# Mutating an antibody Fv against a Sphingomonadales RNA-binding protein

Target, an RNA-binding protein from Sphingomonadales (possibly a single domain): MRIDKLLFFLRFAKSRTLAQGWAEAGHIRVNGRRVEKASAPIAKGDVITMPIGEAVVTLKLLSLPVRRGPACEAQLCYQLID

Starting heavy (HC) and light (LC) variable domains, each numbered sequentially: VH: QVQLQESGAELVRPGASVKLSCKASGYTILVLWMNWVKQRPGQGLEWIGNIYALEDEINYNQKFKDKATLTVDKSSNTAYIQLSSPTSEDSAVYYCTRINNGIYYWGQGTTLTVSA VL: DIQLTQSPALMSASPGEKVTMTCSASSSVSNIYWYQQKPRSSPKPWIYLTNKLASGVPARFSGSGSGTSYSLTISSMEAEDAATYYCQQYSNNKLTFGGGTKLELK

This is the structural model for those sequences.
Amino acid sequence: MRIDKLLFFLRFAKSRTLAQGWAEAGHIRVNGRRVEKASAPIAKGDVITMPIGEAVVTLKLLSLPVRRGPACEAQLCYQLID
Amino acid sequence: QVQLQESGAELVRPGASVKLSCKASGYTILVLWMNWVKQRPGQGLEWIGNIYALEDEINYNQKFKDKATLTVDKSSNTAYIQLSSPTSEDSAVYYCTRINNGIYYWGQGTTLTVSA
Amino acid sequence: DIQLTQSPALMSASPGEKVTMTCSASSSVSNIYWYQQKPRSSPKPWIYLTNKLASGVPARFSGSGSGTSYSLTISSMEAEDAATYYCQQYSNNKLTFGGGTKLELK
Repeated sequence: MRIDKLLFFLRFAKSRTLAQGWAEAGHIRVNGRRVEKASAPIAKGDVITMPIGEAVVTLKLLSLPVRRGPACEAQLCYQLID
Repeated sequence: QVQLQESGAELVRPGASVKLSCKASGYTILVLWMNWVKQRPGQGLEWIGNIYALEDEINYNQKFKDKATLTVDKSSNTAYIQLSSPTSEDSAVYYCTRINNGIYYWGQGTTLTVSA
Repeated sequence: DIQLTQSPALMSASPGEKVTMTCSASSSVSNIYWYQQKPRSSPKPWIYLTNKLASGVPARFSGSGSGTSYSLTISSMEAEDAATYYCQQYSNNKLTFGGGTKLELK
């Protein structure tokens, strides 16, 4: 699954275009490595680190979302790493 | 370490609006739902509502829609519940709780007593 | 909205007895969560995602069920298991709690 689609489906980005911009700007790390392409592959079990507001958020991907559903559905796909 | 620290016990007179707080540490409250739960002495748990600060989304149990107002102060990482026009029926322990994919973390609870 | 009905409301068990309590939903749910609560304490997560034990929960506890019918089982009652147990579901951004089962030591 593409990182831009994941960010859009998980409701971290309000559009695919914003998600593409985030990935291309190098703001996101997957398993500790910076991603620079919106098409970067994402799989179940990956650890994603990104800025949200003024905080850095790290999450583990527990399942792949199949659509952009409500926030409660999106939240089931990941676990925040505290 | 994650902590949800709720404000201290409160004693208020009927009609005197009250605001209870739940300060999160060890994570940002922006990315997880914060829930509020009421428990009257010797009674069960009632869900009041929740707030998702990232998208400014708030849901209320209809029973509490005109009683409770949920807010978040993002800069202090603190969630609030404000109770309007308290009565003795509002005397209870109020819990904040977050969900992290099937795992709930609970605050210690705030006891609110509304004097007669 | 989904309603959860717990049965029985009150029960007793002697040490070593098998205990089973139920949680029935008014319509199908994906998962049920269970909490243990003792007097003057906050509810403690006990069983999550229907059948997974929370950290520190003894292996004598188990959860099962699907659809509208769920249960919590203690294979062998211990004195410290006396508490009130609540079931809970989460769907459509709303939480619903059962009325609780109070388990007393006989």

All structures and binding effects here came from computation rather than measurement.

## HC L54G

HC L54, in CDR-H2, rested against target F12. With glycine there, predicted affinity decreased sharply, and the mutant could not be placed reliably on the target. Glycine removes the hydrophobic side chain and loosens the backbone, and either change could have mattered.

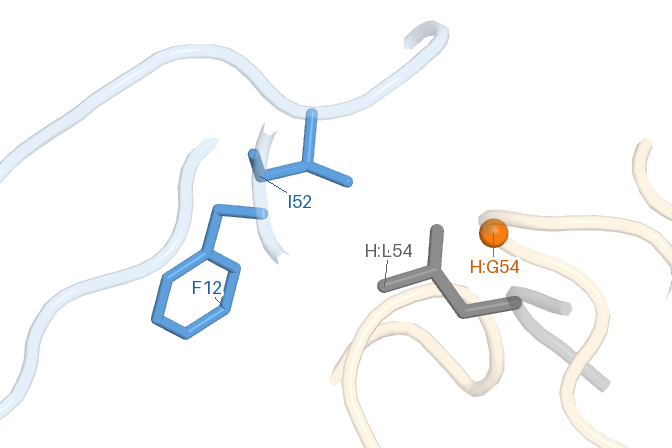
HC L54G near target F12 and I52, with the old side chain gray, the new one orange and target residues blue. Each close-up shows one of several predicted models, with close polar atoms joined by dashes; the discussion ignores those that don't recur across predictions.

## HC V31F

In CDR-H1, HC V31 contacted target I52 and L80, and its backbone hydrogen-bonded to target Y78. Phenylalanine caused a large decrease in predicted affinity. No dependable binding pose emerged, perhaps because the ring was too bulky for this hydrophobic site.

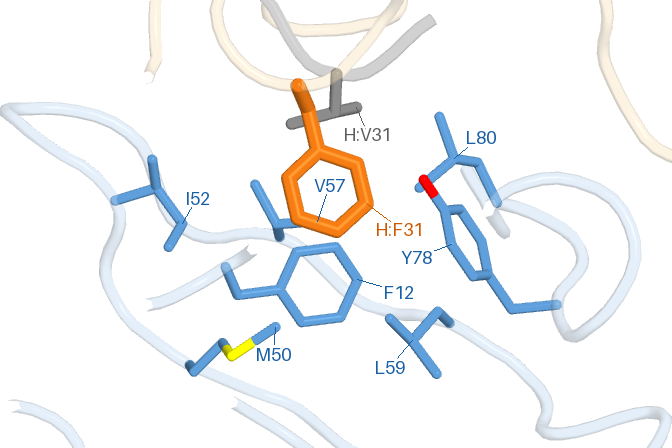
HC V31F among target F12, I52, V57, Y78 and L80.

## HC E55K

This mutation reversed the charge of CDR-H2's HC E55, which formed a salt bridge with target R11. Predicted affinity decreased greatly, leaving the pose uncertain. Lysine probably replaced attraction to the arginine with repulsion.

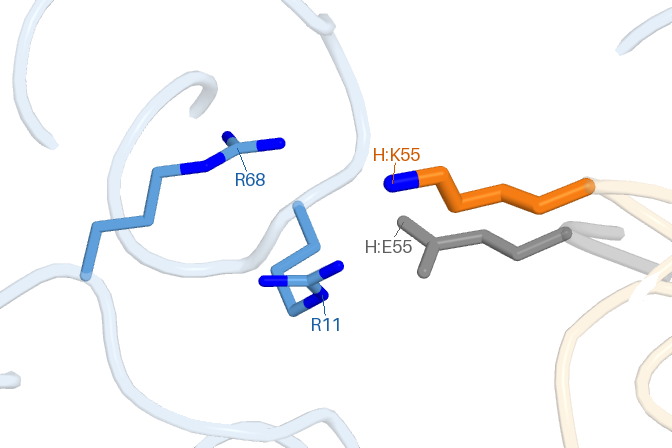
HC E55K beside target R11 and R68.

## HC V31L

Leucine was tried next in place of the HC valine touching target I52 and L80. Predicted affinity again decreased steeply, with no convincing pose. Hydrophobicity alone seemed insufficient: leucine is longer than valine and branches farther from the backbone.

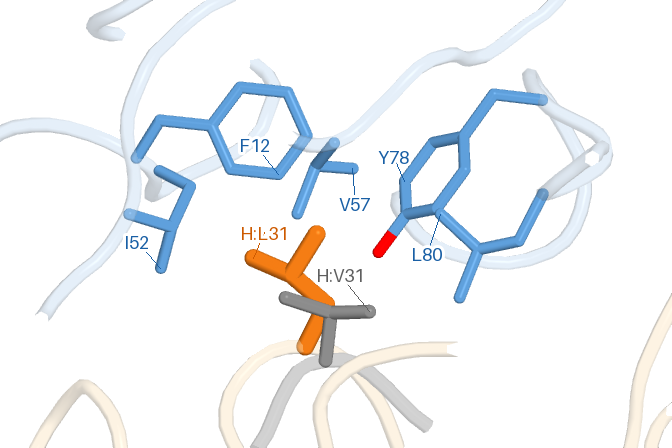
HC V31L with target F12, I52, V57, Y78 and L80.

## HC N100D and LC Y90K

HC N100, in CDR-H3, lay against target Q79 and L80 and hydrogen-bonded to the L80 backbone. LC Y90, in CDR-L3, had no persistent target contact.

The double mutant showed a large decrease in predicted affinity and no reliable pose. Aspartate lacks asparagine's hydrogen-bond donor and would bring negative charge near target D82, but the LC mutation may also have contributed.

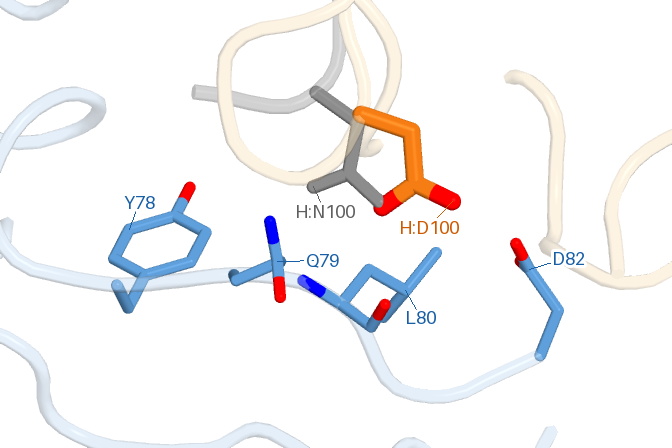
HC N100D, overlaid on the parent pose, near target Y78, Q79, L80 and D82.

## HC L30W

HC L30, in CDR-H1, only grazed target I52 and G53. Tryptophan decreased predicted affinity severely, and the binding geometry became uncertain. Even a lightly contacting position may leave no room for a large ring.

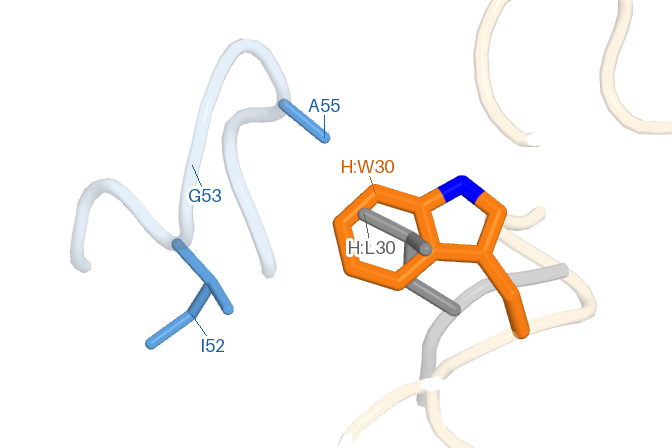
HC L30W beside target I52, G53 and A55.

## HC I103N and LC Y90D

CDR-H3's HC I103 brushed target Q79, while LC Y90 made no lasting contact. Together, these mutations decreased predicted affinity. Neither new residue engaged the target consistently, and HC N101 lost its hydrogen bond to the target L76 backbone, suggesting that one or both disturbed CDR-H3.

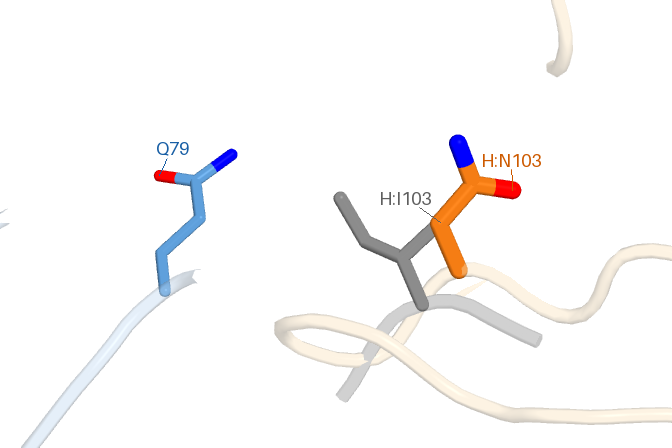
HC I103N near target Q79.

## HC N101I and LC N93L

HC N101 contacted target L62 and L76 and hydrogen-bonded to the L76 backbone. LC N93, in CDR-L3, lay against target C72.

Making both hydrophobic produced a large decrease in predicted affinity, without a trustworthy pose. Isoleucine's side chain cannot form that hydrogen bond, although the two mutations' effects could not be separated.

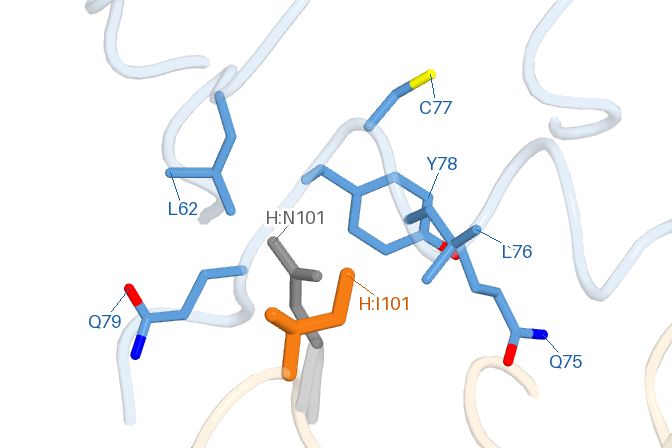
HC N101I among target L62, Q75, L76, Y78 and Q79.

## LC N31Y

LC N31, in CDR-L1, had no regular contact with the target. Tyrosine increased predicted affinity, and this mutant became the parent sequence.

The ring reached target L76, plausibly covering an exposed hydrophobic side chain on the helix. Elsewhere, HC Y27 gained contact with target V57 and hydrogen bonds to the T58 and I81 backbones, while HC V2, V31 and L32 lost interactions.

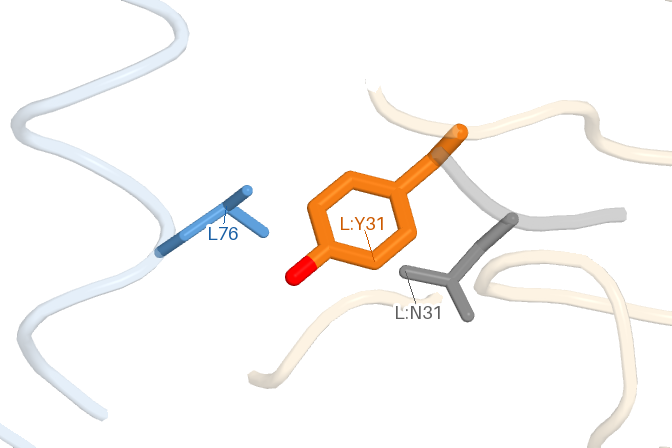
LC N31Y beside target L76.

## HC W33L and HC G102Q

HC W33, in CDR-H1, sat against target A71 and Q75, and HC G102, in CDR-H3, skimmed target L76. Predicted affinity increased, so both mutations entered the parent sequence.

HC L33 kept those contacts, added target C72 and hydrogen-bonded through its backbone to target Q75. HC Q102 reached target L62 and L76, bonding to the L76 backbone. The HC V31 backbone now bonded to target Q75 and Y78, though HC Y27 lost its recent gains. A smaller residue may have let the helix settle closer while glutamine filled a gap, but neither was tested alone.

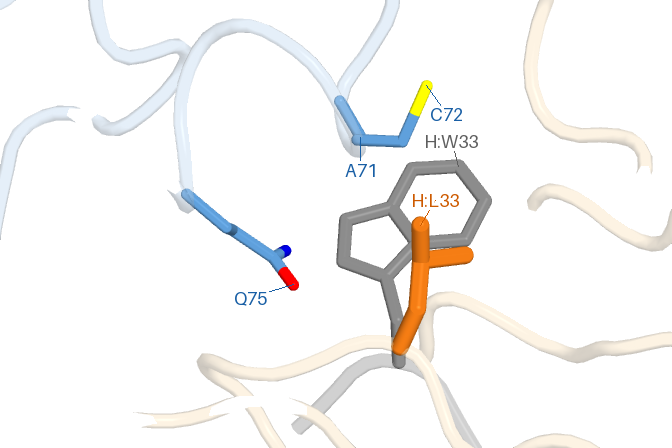
HC W33L against target A71, C72 and Q75.

## LC K94R

LC K94, in CDR-L3, did not steadily touch the target. Arginine left predicted affinity essentially unchanged and was not kept. It preserved the charge and found no partner, while the loss of HC L33's contact with target Q75 apparently cost little.

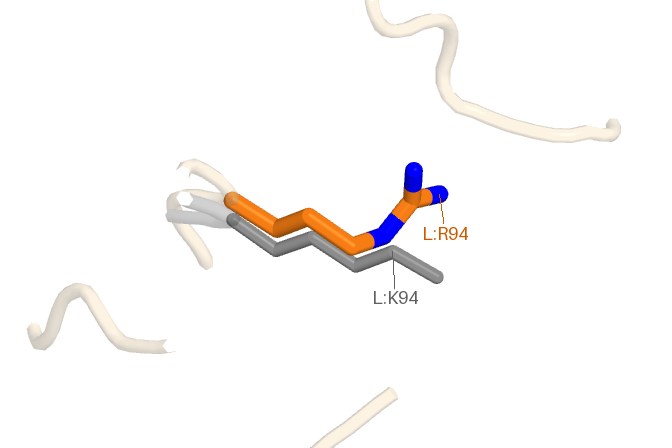
LC K94R, with no target residue close enough to show.

## HC V31A and HC I99H

HC V31 now touched target F12, I52 and L80, with backbone hydrogen bonds to target Q75 and Y78. HC I99, in CDR-H3, lightly met target Q75 and L76.

Predicted affinity decreased substantially. Alanine retained only the L80 contact and Y78 bond, while histidine remained marginal. Alongside the phenylalanine and leucine results, this suggested a site fitted closely to valine, though histidine may share responsibility.

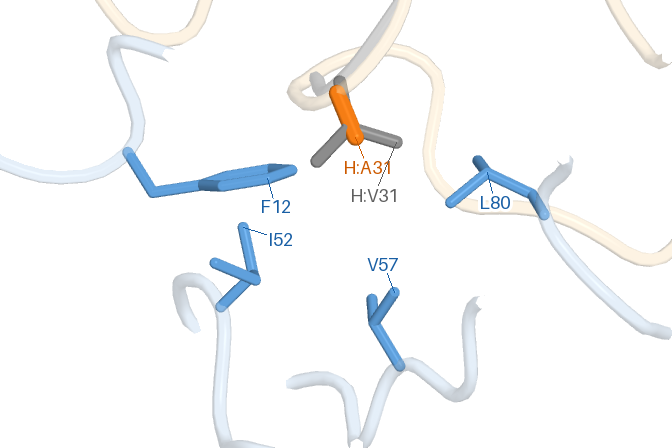
HC V31A with target F12, I52, V57 and L80.

## LC S30K

LC S30, in CDR-L1, lacked a stable target contact. Predicted affinity held about level with lysine, and the parent sequence stayed. The longer, charged side chain found no partner either, probably remaining in solvent.

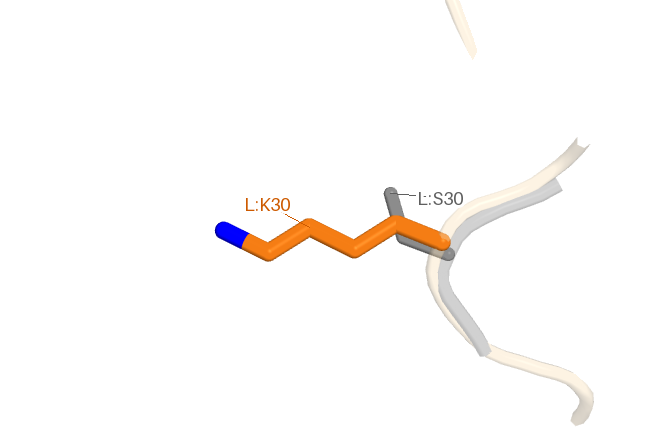
LC S30K, with no target residue near enough to draw.

## HC E55D

By now HC E55 lay against target R11 and formed salt bridges with both R11 and R68. Shortening it to aspartate decreased predicted affinity. Only the R11 salt bridge survived, so the position appeared to need reach as well as negative charge.

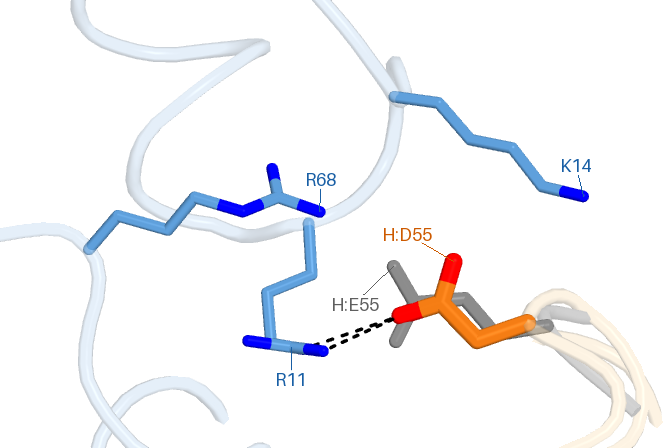
HC E55D near target R11, K14 and R68.

## HC Y27T and LC Y90S

HC Y27, in CDR-H1, contacted target L80, and LC Y90 had come to rest against target C72 and L76. Replacing both tyrosines increased predicted affinity, giving a new parent sequence.

Threonine only grazed target V57 and L80, and serine had no steady contact. However, HC T28 gained target I52, HC V31 gained target V57, and the HC Q1 backbone bonded to target D82. HC L32 lost contacts, and HC V31 lost its bond to target Y78. Removing bulk may have let the Fv reseat, but the contacts did not clearly explain the gain or credit either mutation.

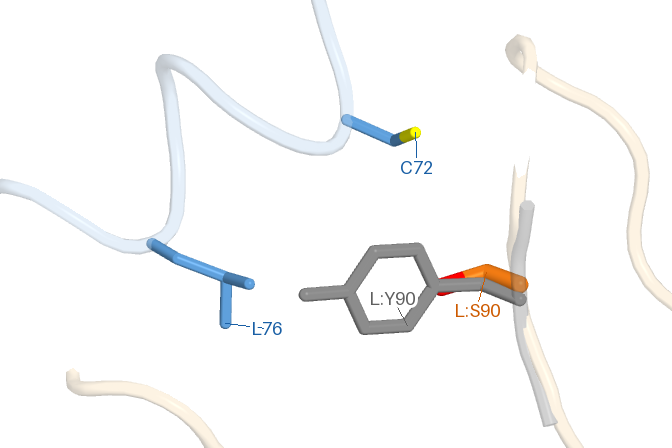
LC Y90S near target C72 and L76.

## HC L54Y and HC R98F

HC L54 still touched target F12. HC R98, in CDR-H3, had originally paired with target D82 but now only brushed L80.

Predicted affinity changed little, and neither mutation was retained. Tyrosine contacted target F12 and I52 and hydrogen-bonded to the F12 backbone, while phenylalanine made no consistent contact. Lost interactions at HC T28, V31 and L33 may have offset tyrosine's gains.

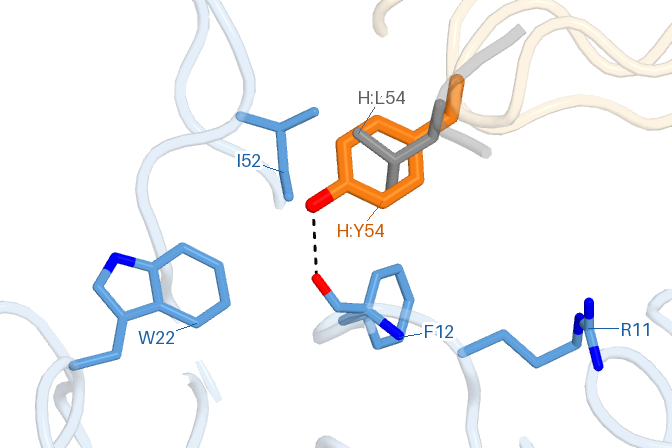
HC L54Y among target R11, F12, W22 and I52.

## LC Y33F

LC Y33, in CDR-L1, made glancing contact with target L76. Removing its hydroxyl had no clear effect on predicted affinity, so tyrosine stayed. Phenylalanine touched L76 just as lightly, and LC N93 gained contact with target A71. The hydroxyl seemed dispensable.

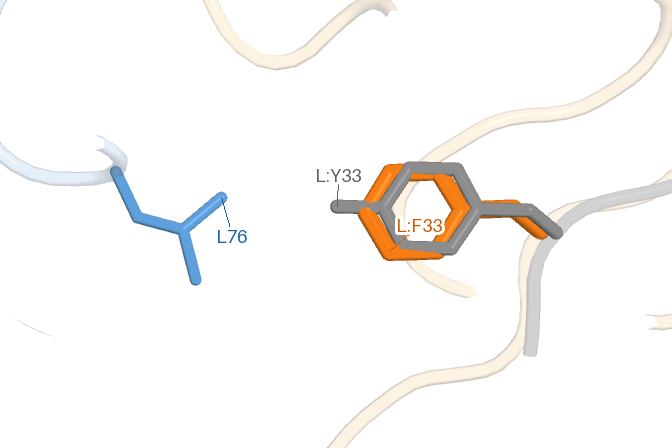
LC Y33F beside target L76.

## The final design

The best design carried HC Y27T, W33L and G102Q with LC N31Y and Y90S. Its predicted affinity was far above the starting design's, and its interface was modelled with confidence.

Final sequences: VH: QVQLQESGAELVRPGASVKLSCKASGTTILVLLMNWVKQRPGQGLEWIGNIYALEDEINYNQKFKDKATLTVDKSSNTAYIQLSSPTSEDSAVYYCTRINNQIYYWGQGTTLTVSA VL: DIQLTQSPALMSASPGEKVTMTCSASSSVSYIYWYQQKPRSSPKPWIYLTNKLASGVPARFSGSGSGTSYSLTISSMEAEDAATYYCQQSSNNKLTFGGGTKLELK

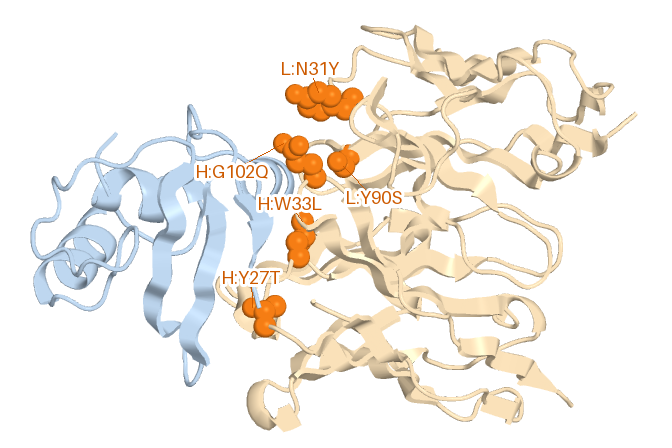
The final complex, with the target pale blue, the binder pale orange and mutated side chains as orange spheres.

## What this target wants from a binder

The predictions favored a close fit to the hydrophobic patch of target F12, I52, V57 and L80: valine at HC 31, leucine rather than tryptophan at HC 30, and a substantial side chain at HC 54. Target R11 and R68 were best served by glutamate at HC 55, with HC D56 pairing with target K14.

Along the helix from target A71 to L76, the favored design combined leucine at HC 33, an aromatic ring at LC 31 and, less certainly, serine at LC 90. Neutral amides at HC 100, HC 102 and LC 93 hydrogen-bonded to the target backbone, while HC N101 contacted target Q79.

The predictions argued against resizing HC 31, stripping the side chain from HC 54, and shortening or reversing the charge of HC 55. Paired mutations also cautioned against replacing the interface asparagines or putting a charge at LC 90.